# Editing an antibody against the bacterial toxin RelE

RelE is the mRNA-degrading endonuclease of the bacterial RelBE toxin-antitoxin system. The site in this study was a patch of strands and adjoining loops, with a mix of hydrophobic, acidic and basic side chains.

Target sequence: MTGYRVEIDRALSRRIKKLDRHVRELLDSYITTHLEGTTEPRRFGRPPAGNVHGLWRYRIGDWRLIVQIIDDRVLILAIEFDRRDAVYKQ

Starting antibody Fv: VH: QVQLQESGPGLVKPSQTLSLTCSFSGFSLDSEEDTVGWIRQPSGKGLEWLAHILHDDSTIYNPSLKSRLTISKDTSKNQVSLKITSVTAADTAVYFCAHDSYFDGIFDYWGQGTLVTVSS VL: DIQMTQSTSSLSASVGDRVTITCRASQSISIFLNWYQQKPGKAVKLLIYYARYLYSGVPSRFSGSGSGTDYTLTISSLQQEDFATYFCQQSLSLPLTFGQGTKLEIK

This is the structural model for those sequences.
Amino acid sequence: MTGYRVEIDRALSRRIKKLDRHVRELLDSYITTHLEGTTEPRRFGRPPAGNVHGLWRYRIGDWRLIVQIIDDRVLILAIEFDRRDAVYKQ
Amino acid sequence: QVQLQESGPGLVKPSQTLSLTCSFSGFSLDSEEDTVGWIRQPSGKGLEWLAHILHDDSTIYNPSLKSRLTISKDTSKNQVSLKITSVTAADTAVYFCAHDSYFDGIFDYWGQGTLVTVSS
Amino acid sequence: DIQMTQSTSSLSASVGDRVTITCRASQSISIFLNWYQQKPGKAVKLLIYYARYLYSGVPSRFSGSGSGTDYTLTISSLQQEDFATYFCQQSLSLPLTFGQGTKLEIK
């Protein structure tokens, strides 16, 4: 089985360039380690409620990555990456 | 299927403690998959989130009301309780409980609500 | 706290109309915006989450758009059962906050 390819939505890519270097490296490391080339794209993630759109989310430290998994194209499309409110963690 | 239903006292006098119960079916609070939150709607006003409870008994409160709120659960009875101390007329509202998968802040199932009036 | 504003409190329309309801956040909330439908005597229904994704079972005449601070809910051809109050809610940060609602009424 061919592994999934990760692409980053254009709007998200522009926002990522504005993030602190350490945060960008954290995201890149996660994608490289867990997502790029994977045959199990859903393994480390969770779907949202009533998910009929292939949406999955992953926890990366204090950050949340949201993707759309498009099985027909063997593709993981990253659509949002944002810091969870510290209060959510309590 | 998933269902939630609120129950409460209807009428509460000022300075007393308001106690509410959410009874639910179709899920349990025994894993991270399912959480319950409370939301209220004063007459003619918008909705206000109050609190959440998680499977591990972690509780999260709206800071504006935190000192007066207590949320708890009884997993074996599929119930969540909310208490509000020292009520005033400002606490008169319809109170809803709602389901939220994984504490994402997305309320996919709601109860029909229960009206609580705070009146002397 | 993030304030959610629905500038129109009431909107009149006829069956078959295209209706747009707007919502604005006091700061960027990215895609973390949900839409709900409220009818008297009935449980509130989730319509759309993450700004544009229809919740399971929601009719395709409903759609959502926007990102950042400005969001819209569109009903492409209004049906009799769509007369209700609609409100937005942000899920980026705590406290979770809601718009005050837009009541959609028969013209």
């Amino acid at each position: 089985m061919t592994g999934y390819r990760v692409e980053i939505d254009r709007a998200l890519s522009r926002r990522i360039k504005k993030l602190d270097r350490h945060v960008r490296e954290l995201l890149d490391s996660y994608i490289t380690t867990h997502l790029e080339g994977t045959t199990e794209p859903r393994r480390f993630g969770r779907p949202p409620a009533g998910n009929v759109h292939g949406l999955w989310r992953y926890r990366i430290g204090d950050w949340r990555l949201i993707v759309q998994i498009i099985d027909d194209r063997v593709l993981i499309l990253a659509i949002e990456f944002d810091r969870r409110d510290a209060v959510y963690k309590q | 299927q998933v269902q939630l239903q609120e129950s409460g006292p209807g009428l509460v006098k000022p300075s007393q403690t308001l106690s509410l119960t959410c009874s639910f079916s179709g899920f349990s609070l025994d894993s991270e998959e399912d959480t319950v939150g409370w939301i209220r709607q004063p007459s003619g006003k918008g909705l206000e989130w109050l609190a959440h409870i998680l499977h591990d008994d972690s509780t999260i409160y709206n800071p504006s009301l935190k000192s007066r709120l207590t949320i708890s659960k009884d997993t074996s009875k599929n119930q969540v309780s909310l208490k509000i101390t020292s009520v005033t007329a400002a606490d008169t509202a319809v109170y809803f409980c709602a389901h939220d998968s994984y504490f994402d802040g997305i309320f996919d199932y709601w109860g029909q609500g229960t009206l609580v009036t705070v009146s002397s | 706290d993030i304030q959610m504003t629905q500038s129109t409190s009431s909107l009149s329309a006829s069956v078959g109309d295209r209706v747009t309801i707007t919502c604005r956040a006091s700061q960027s909330i990215s895609i973390f915006l949900n839409w709900y439908q409220q009818k008297p005597g009935k449980a509130v229904k989730l319509l759309i989450y993450y700004a544009r994704y229809l919740y399971s079972g929601v009719p395709s005449r409903f759609s959502g758009s926007g990102s950042g601070t400005d969001y819209t809910l569109t009903i492409s051809s209004l049906q009799q059962e769509d007369f209700a109050t609609y409100f937005c809610q942000q899920s980026l940060s705590l406290p979770l906050t809601f718009g005050q609602g837009t009541k959609l009424e028969i013209k």

The structures were computed and the outcomes judged from their modelled interfaces, so nothing here was measured. Numbering runs sequentially along each chain rather than following an antibody scheme. Each trial edited the best design so far, called the parent sequence, and was compared with it.

## Heavy-chain CDR3 and the light-chain face

Trial 1, heavy-chain S101->H + light-chain Y53->F, gave a better predicted binder. The serine had only grazed RelE, whereas histidine reached the backbone of target P47 with a hydrogen bond and rested against target A49. Phenylalanine kept tyrosine's contacts with target H53, L55 and I79. The histidine offered the more visible explanation, but neither edit was tested alone. Both entered the parent sequence.

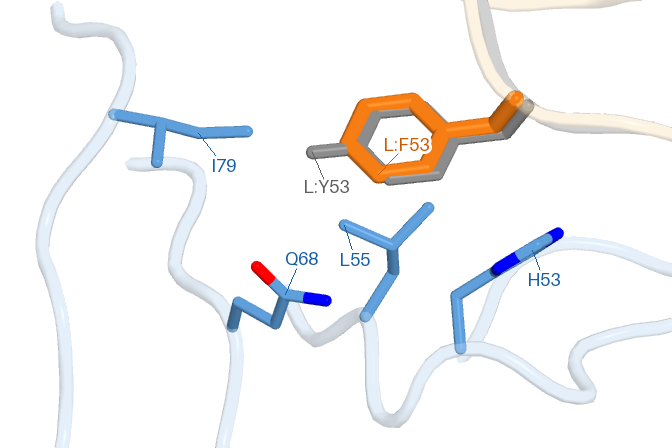
Light-chain Y53->F beside target H53, L55, Q68 and I79, with the old side chain gray, the new one orange and target residues blue. Here and below, any dashes link polar atoms that lie close in one sampled model; the text counts only contacts that most of the models share.

With light-chain I31->Y + Y49->F in trial 2, the modelled interaction got much weaker. Position 31 still met target E80, and position 49 added target N51 to its contacts with P48 and L55. Their neighbours fared worse: light-chain F32 lost target E80, and light-chain Y50 lost target L55, suggesting disturbed packing nearby.

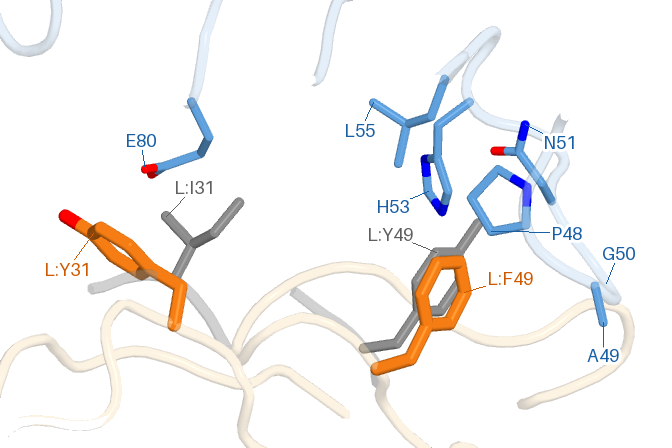
Light-chain I31->Y + Y49->F with target residues including P48, N51, L55 and E80.

## The CDR3 loops and their surroundings

In trial 3, light-chain L92->K was predicted to be advantageous. Leucine had scarcely reached the target. Lysine, long and positively charged, formed a salt bridge with target D82 and a hydrogen bond to the backbone of target R83. Pairing with that acid probably explained the gain, and the edit was carried forward.

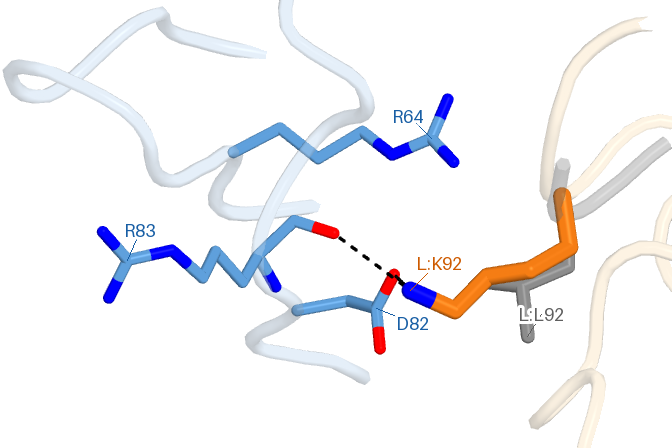
Light-chain L92->K near target R64, D82 and R83.

Trial 4 combined heavy-chain H101->W + light-chain F53->Y and produced a poorer predicted binder. Tryptophan still engaged the target's P47 to A49 stretch, and the restored tyrosine had the same partners as phenylalanine. Light-chain S93 lost touch with target D85, but the contacts did not clearly explain the decline.

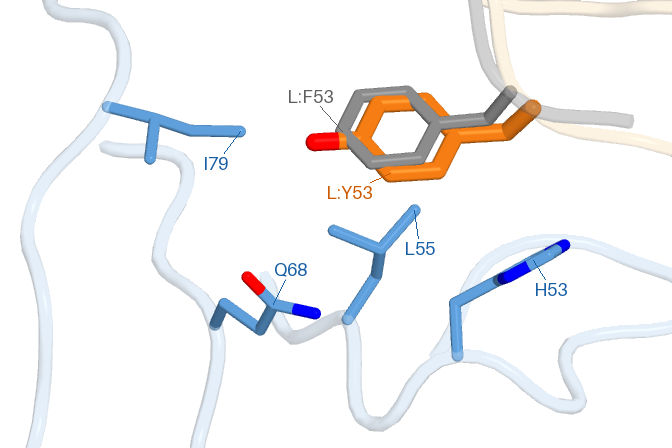
Light-chain F53->Y beside target H53, L55, Q68 and I79.

The light-chain K92->Y variant of trial 5 was predicted to bind more weakly. Tyrosine only brushed the surface, giving up the salt bridge to target D82 and the hydrogen bond to target R83. As a lone edit, it supported the idea that this position benefited from charge more than bulk.

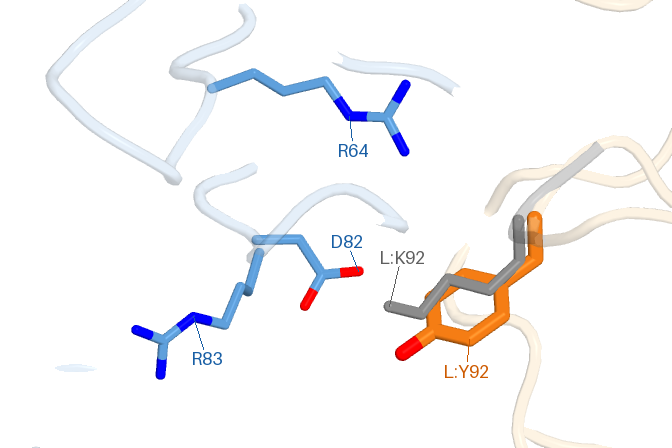
Light-chain K92->Y with target R64, D82 and R83.

Light-chain I31->L + L96->D, in trial 6, was predicted to be severely damaging. Leucine kept target E80 and added I79, while aspartate turned a marginal position into a salt bridge with target R84. Other contacts shifted too, and heavy-chain E32 lost its salt bridge to target R46. A new charge pair may not repay the cost of shedding water and rearranging an interface, although either edit could have been responsible.

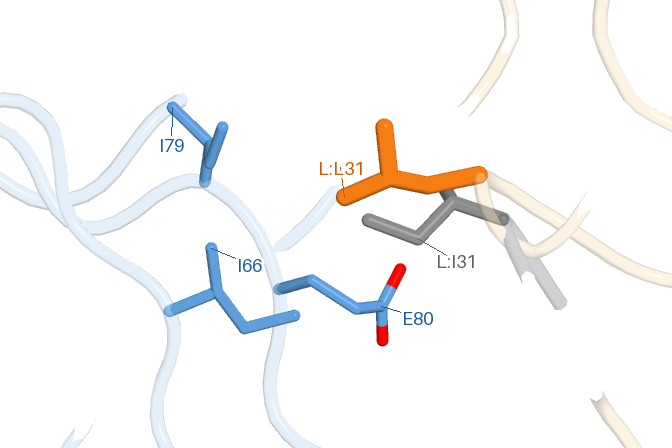
Light-chain I31->L next to target I66, I79 and E80.

After heavy-chain F103->W + light-chain K92->A in trial 7, the antibody was less likely to bind, by the model. Tryptophan preserved phenylalanine's contacts with target R84 and Y88 and also reached Q90. Alanine, short and neutral, lost lysine's bonds to target D82 and R83, a plausible cause given trial 5.

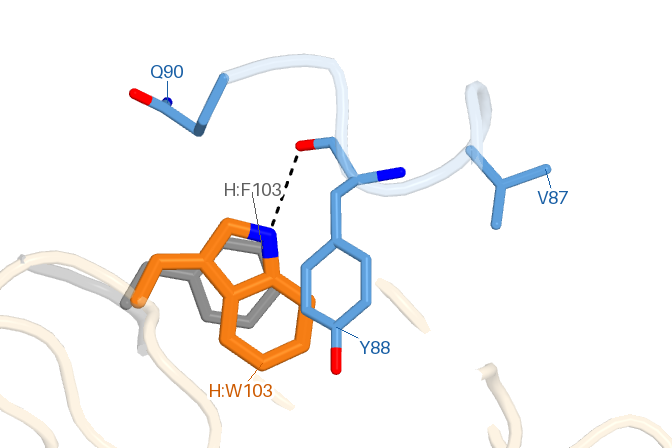
Heavy-chain F103->W among target V87, Y88 and Q90.

## Heavy-chain CDR2

Trial 8, heavy-chain T59->N, left predicted binding about the same. Neither small polar side chain made lasting contact with RelE, which fitted the neutral result. The parent sequence kept its threonine.

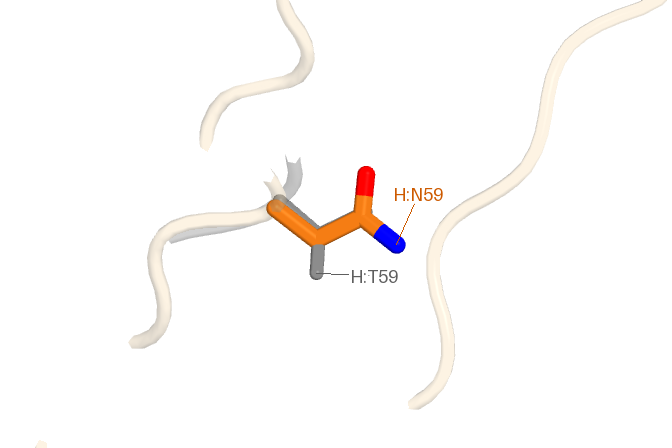
Heavy-chain T59->N, with no target residue close enough to be drawn.

## Across RelE's strands and flanking loops

Trial 9 brought together heavy-chain D108->M + light-chain S56->M + S91->L + K92->Y, and the result was a far poorer predicted binder. The heavy-chain methionine kept aspartate's contact with target A49, and the light-chain one gained target G50. However, light-chain position 91 lost its backbone hydrogen bond to target Y88, and tyrosine lay against target D82 without a salt bridge. The added hydrophobic surface apparently could not replace those polar bonds.

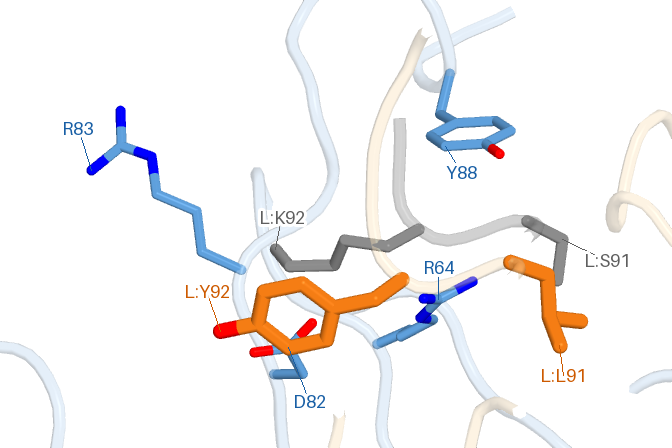
Light-chain S91->L + K92->Y near target R64, D82, R83 and Y88.

The modelled interaction got much weaker in trial 10, with heavy-chain H101->Y + F103->W + light-chain F32->W + F53->T. In the heavy chain, position 101 traded target P47 for G50, and position 103 moved off target Y88 toward V87. Light-chain W32 kept its contacts and added a hydrogen bond to target D82, but threonine gave up the ring's packing against target H53, L55 and I79. Uncovering that largely hydrophobic patch was one likely cost among several.

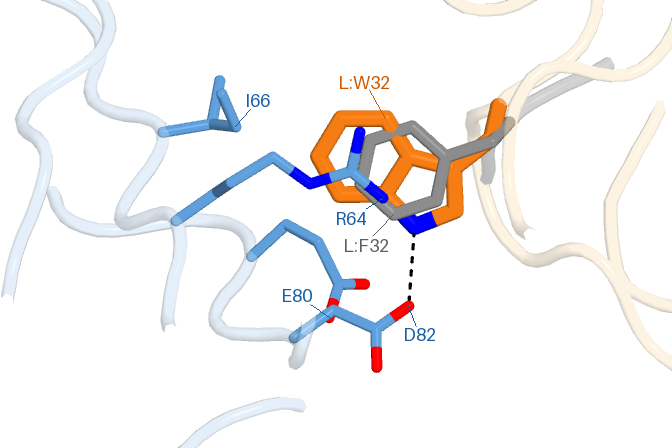
Light-chain F32->W against target R64, I66, E80 and D82.

Light-chain L96->Y was predicted to be tolerated in trial 11, with no real change. Leucine had only skimmed target Y88, and tyrosine found no steady partner. Heavy-chain F103 and light-chain L94 lost their packing on that same target residue, so the contacts did not explain the lack of a penalty. The edit was not kept.

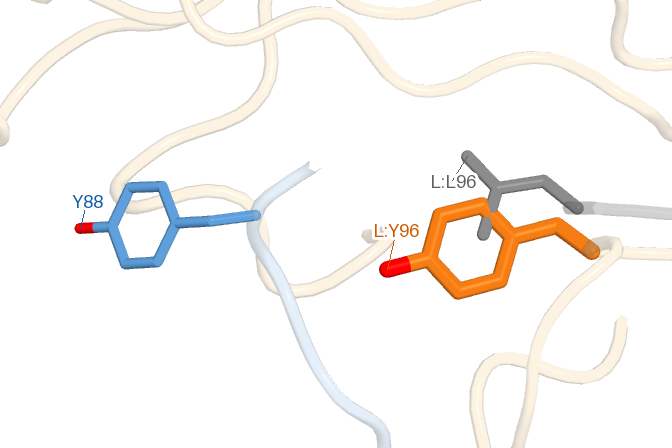
Light-chain L96->Y beside target Y88.

Trial 12 paired heavy-chain F103->Y + light-chain K92->N, and the variant was predicted to bind more weakly. Tyrosine stayed on target Y88 but lost the backbone hydrogen bond to target R84. Asparagine reproduced neither of lysine's bonds, suggesting that a neutral polar group was no substitute for a charge opposite target D82.

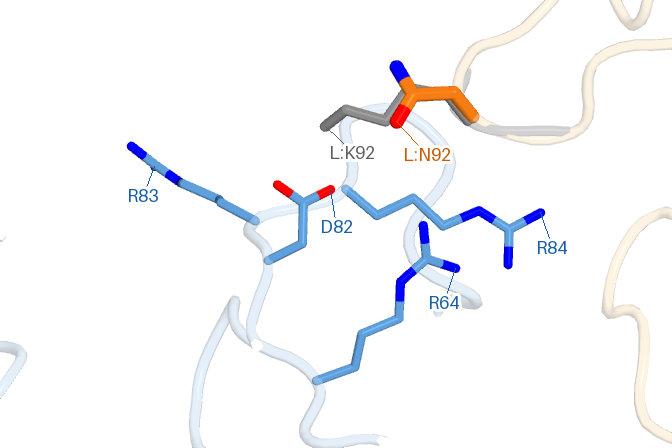
Light-chain K92->N with target R64, D82, R83 and R84.

## The CDR1 loops and nearby positions

In trial 13, heavy-chain S31->N + D34->S + F107->L + light-chain S30->G made the modelled interaction stronger. None of the heavy-chain positions touched RelE steadily, before or after. Glycine gave up serine's hydrogen bond to target E80, but neighbouring light-chain I31 now bonded to E80 through its backbone and settled against target I66 and I79. Glycine's flexibility may have let the loop sit closer, though indirect heavy-chain effects were also possible. All four edits joined the parent sequence.

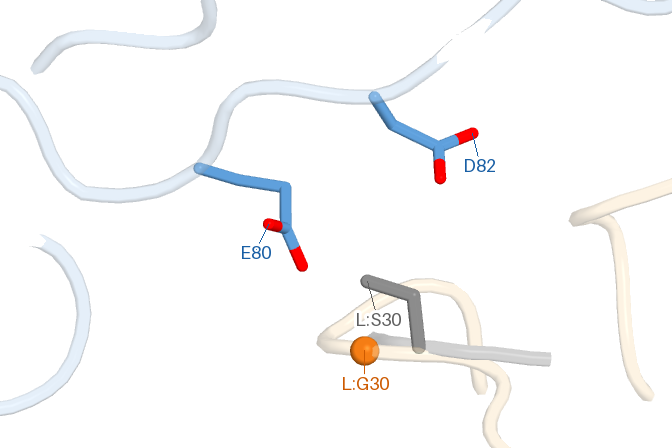
Light-chain S30->G near target E80 and D82.

Light-chain G30->D + K92->L, in trial 14, left the antibody far less likely to bind, by the model. It could not be placed reliably on RelE, so its new contacts were unknown. The edits put an acid near target E80 and removed the positive partner of target D82, making charge mismatch a reasonable guess.

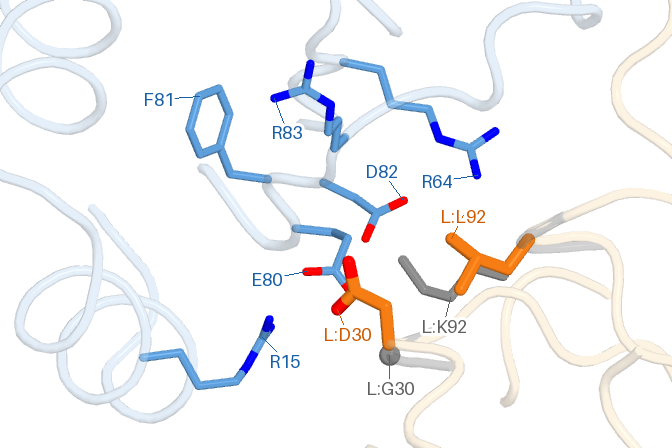
Light-chain G30->D + K92->L laid onto the parent's pose, with target residues including R64, E80, D82 and R83.

## Along the target loops and back to the strands

Trial 15, heavy-chain F103->Y + light-chain Y49->R, yielded a poorer predicted binder. The heavy-chain ring remained on target Y88. Arginine, at a framework position, hydrogen-bonded to the backbone of target A49 and G50, but lost tyrosine's packing against target P48 and L55. Those nonpolar residues probably suited a ring better than a flexible, charged side chain.

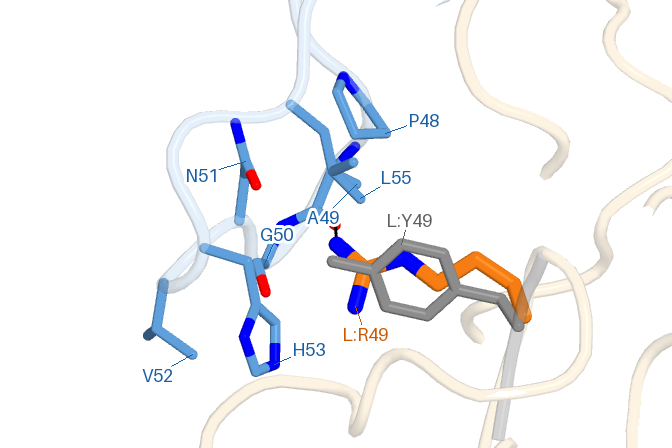
Light-chain Y49->R alongside target P48 to H53 and L55.

For light-chain S56->F + L94->R in trial 16, the modelled interaction held roughly steady. Phenylalanine made firmer contact with target G50 than serine had. Arginine kept the backbone bond to target D85 and exchanged leucine's packing on target V87 and Y88 for a hydrogen bond to Y88. Gains and losses may have cancelled, and the parent sequence stayed as it was.

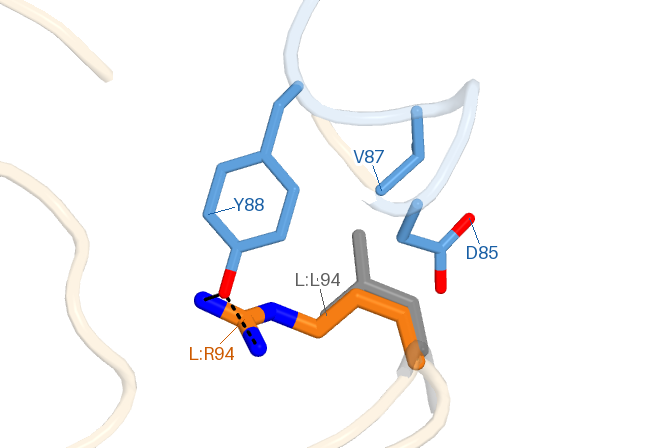
Light-chain L94->R beside target D85, V87 and Y88.

With heavy-chain H101->L + light-chain I31->K, the trial 17 design was predicted to bind much more weakly. Leucine lost histidine's hydrogen bond to target P47 and most of its packing. Lysine touched target E80 without forming a salt bridge, and lost isoleucine's backbone bond there as well as its contacts with target I66 and I79. A nearby acid was apparently not enough to make this a good place for lysine, though the two edits' effects could not be separated.

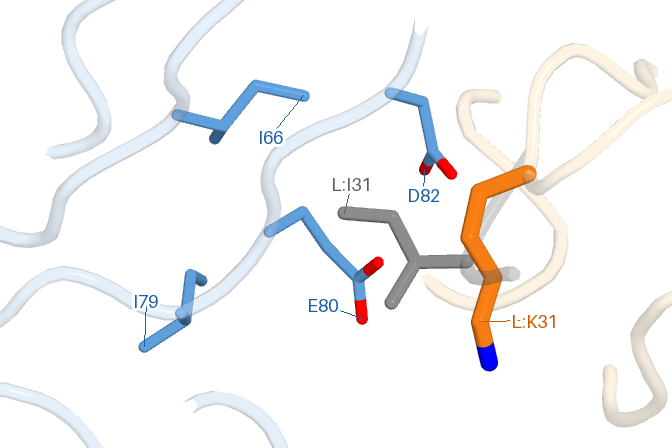
Light-chain I31->K with target I66, I79, E80 and D82.

## The whole interface

The best design came from trial 13 and was a far better predicted binder than the start, with a confidently modelled interface. It carried heavy-chain S31->N + D34->S + S101->H + F107->L and light-chain S30->G + Y53->F + L92->K.

Final sequence: VH: QVQLQESGPGLVKPSQTLSLTCSFSGFSLDNEESTVGWIRQPSGKGLEWLAHILHDDSTIYNPSLKSRLTISKDTSKNQVSLKITSVTAADTAVYFCAHDHYFDGILDYWGQGTLVTVSS VL: DIQMTQSTSSLSASVGDRVTITCRASQSIGIFLNWYQQKPGKAVKLLIYYARFLYSGVPSRFSGSGSGTDYTLTISSLQQEDFATYFCQQSKSLPLTFGQGTKLEIK

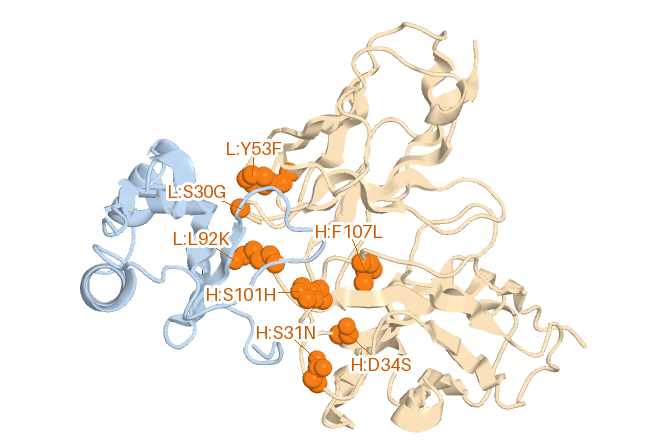
The final complex, with RelE pale blue, the antibody pale orange and side chains that differ from the start as orange spheres.

For a RelE binder, the predictions favored hydrophobic packing across the strands, bordered by matched charges. The clearest preference was for lysine at light-chain 92, opposite target D82. Heavy-chain E32 and D104, never edited, supplied acids for target R46 and R57.

Light-chain I31 and the rings of light-chain F32, Y49, Y50 and F53 covered the surface around target P48, L55, I66 and I79, while heavy-chain F103 and light-chain L94 gave target Y88 nonpolar partners. Histidine at heavy-chain 101, bonded to the target backbone, and glycine at light-chain 30 were also favored, though only as parts of combined edits.

The predictions argued against removing the charge at light-chain 92. Less directly, they disfavored replacing light-chain I31, losing the rings at light-chain 49 or 53, and placing an acid beside target E80.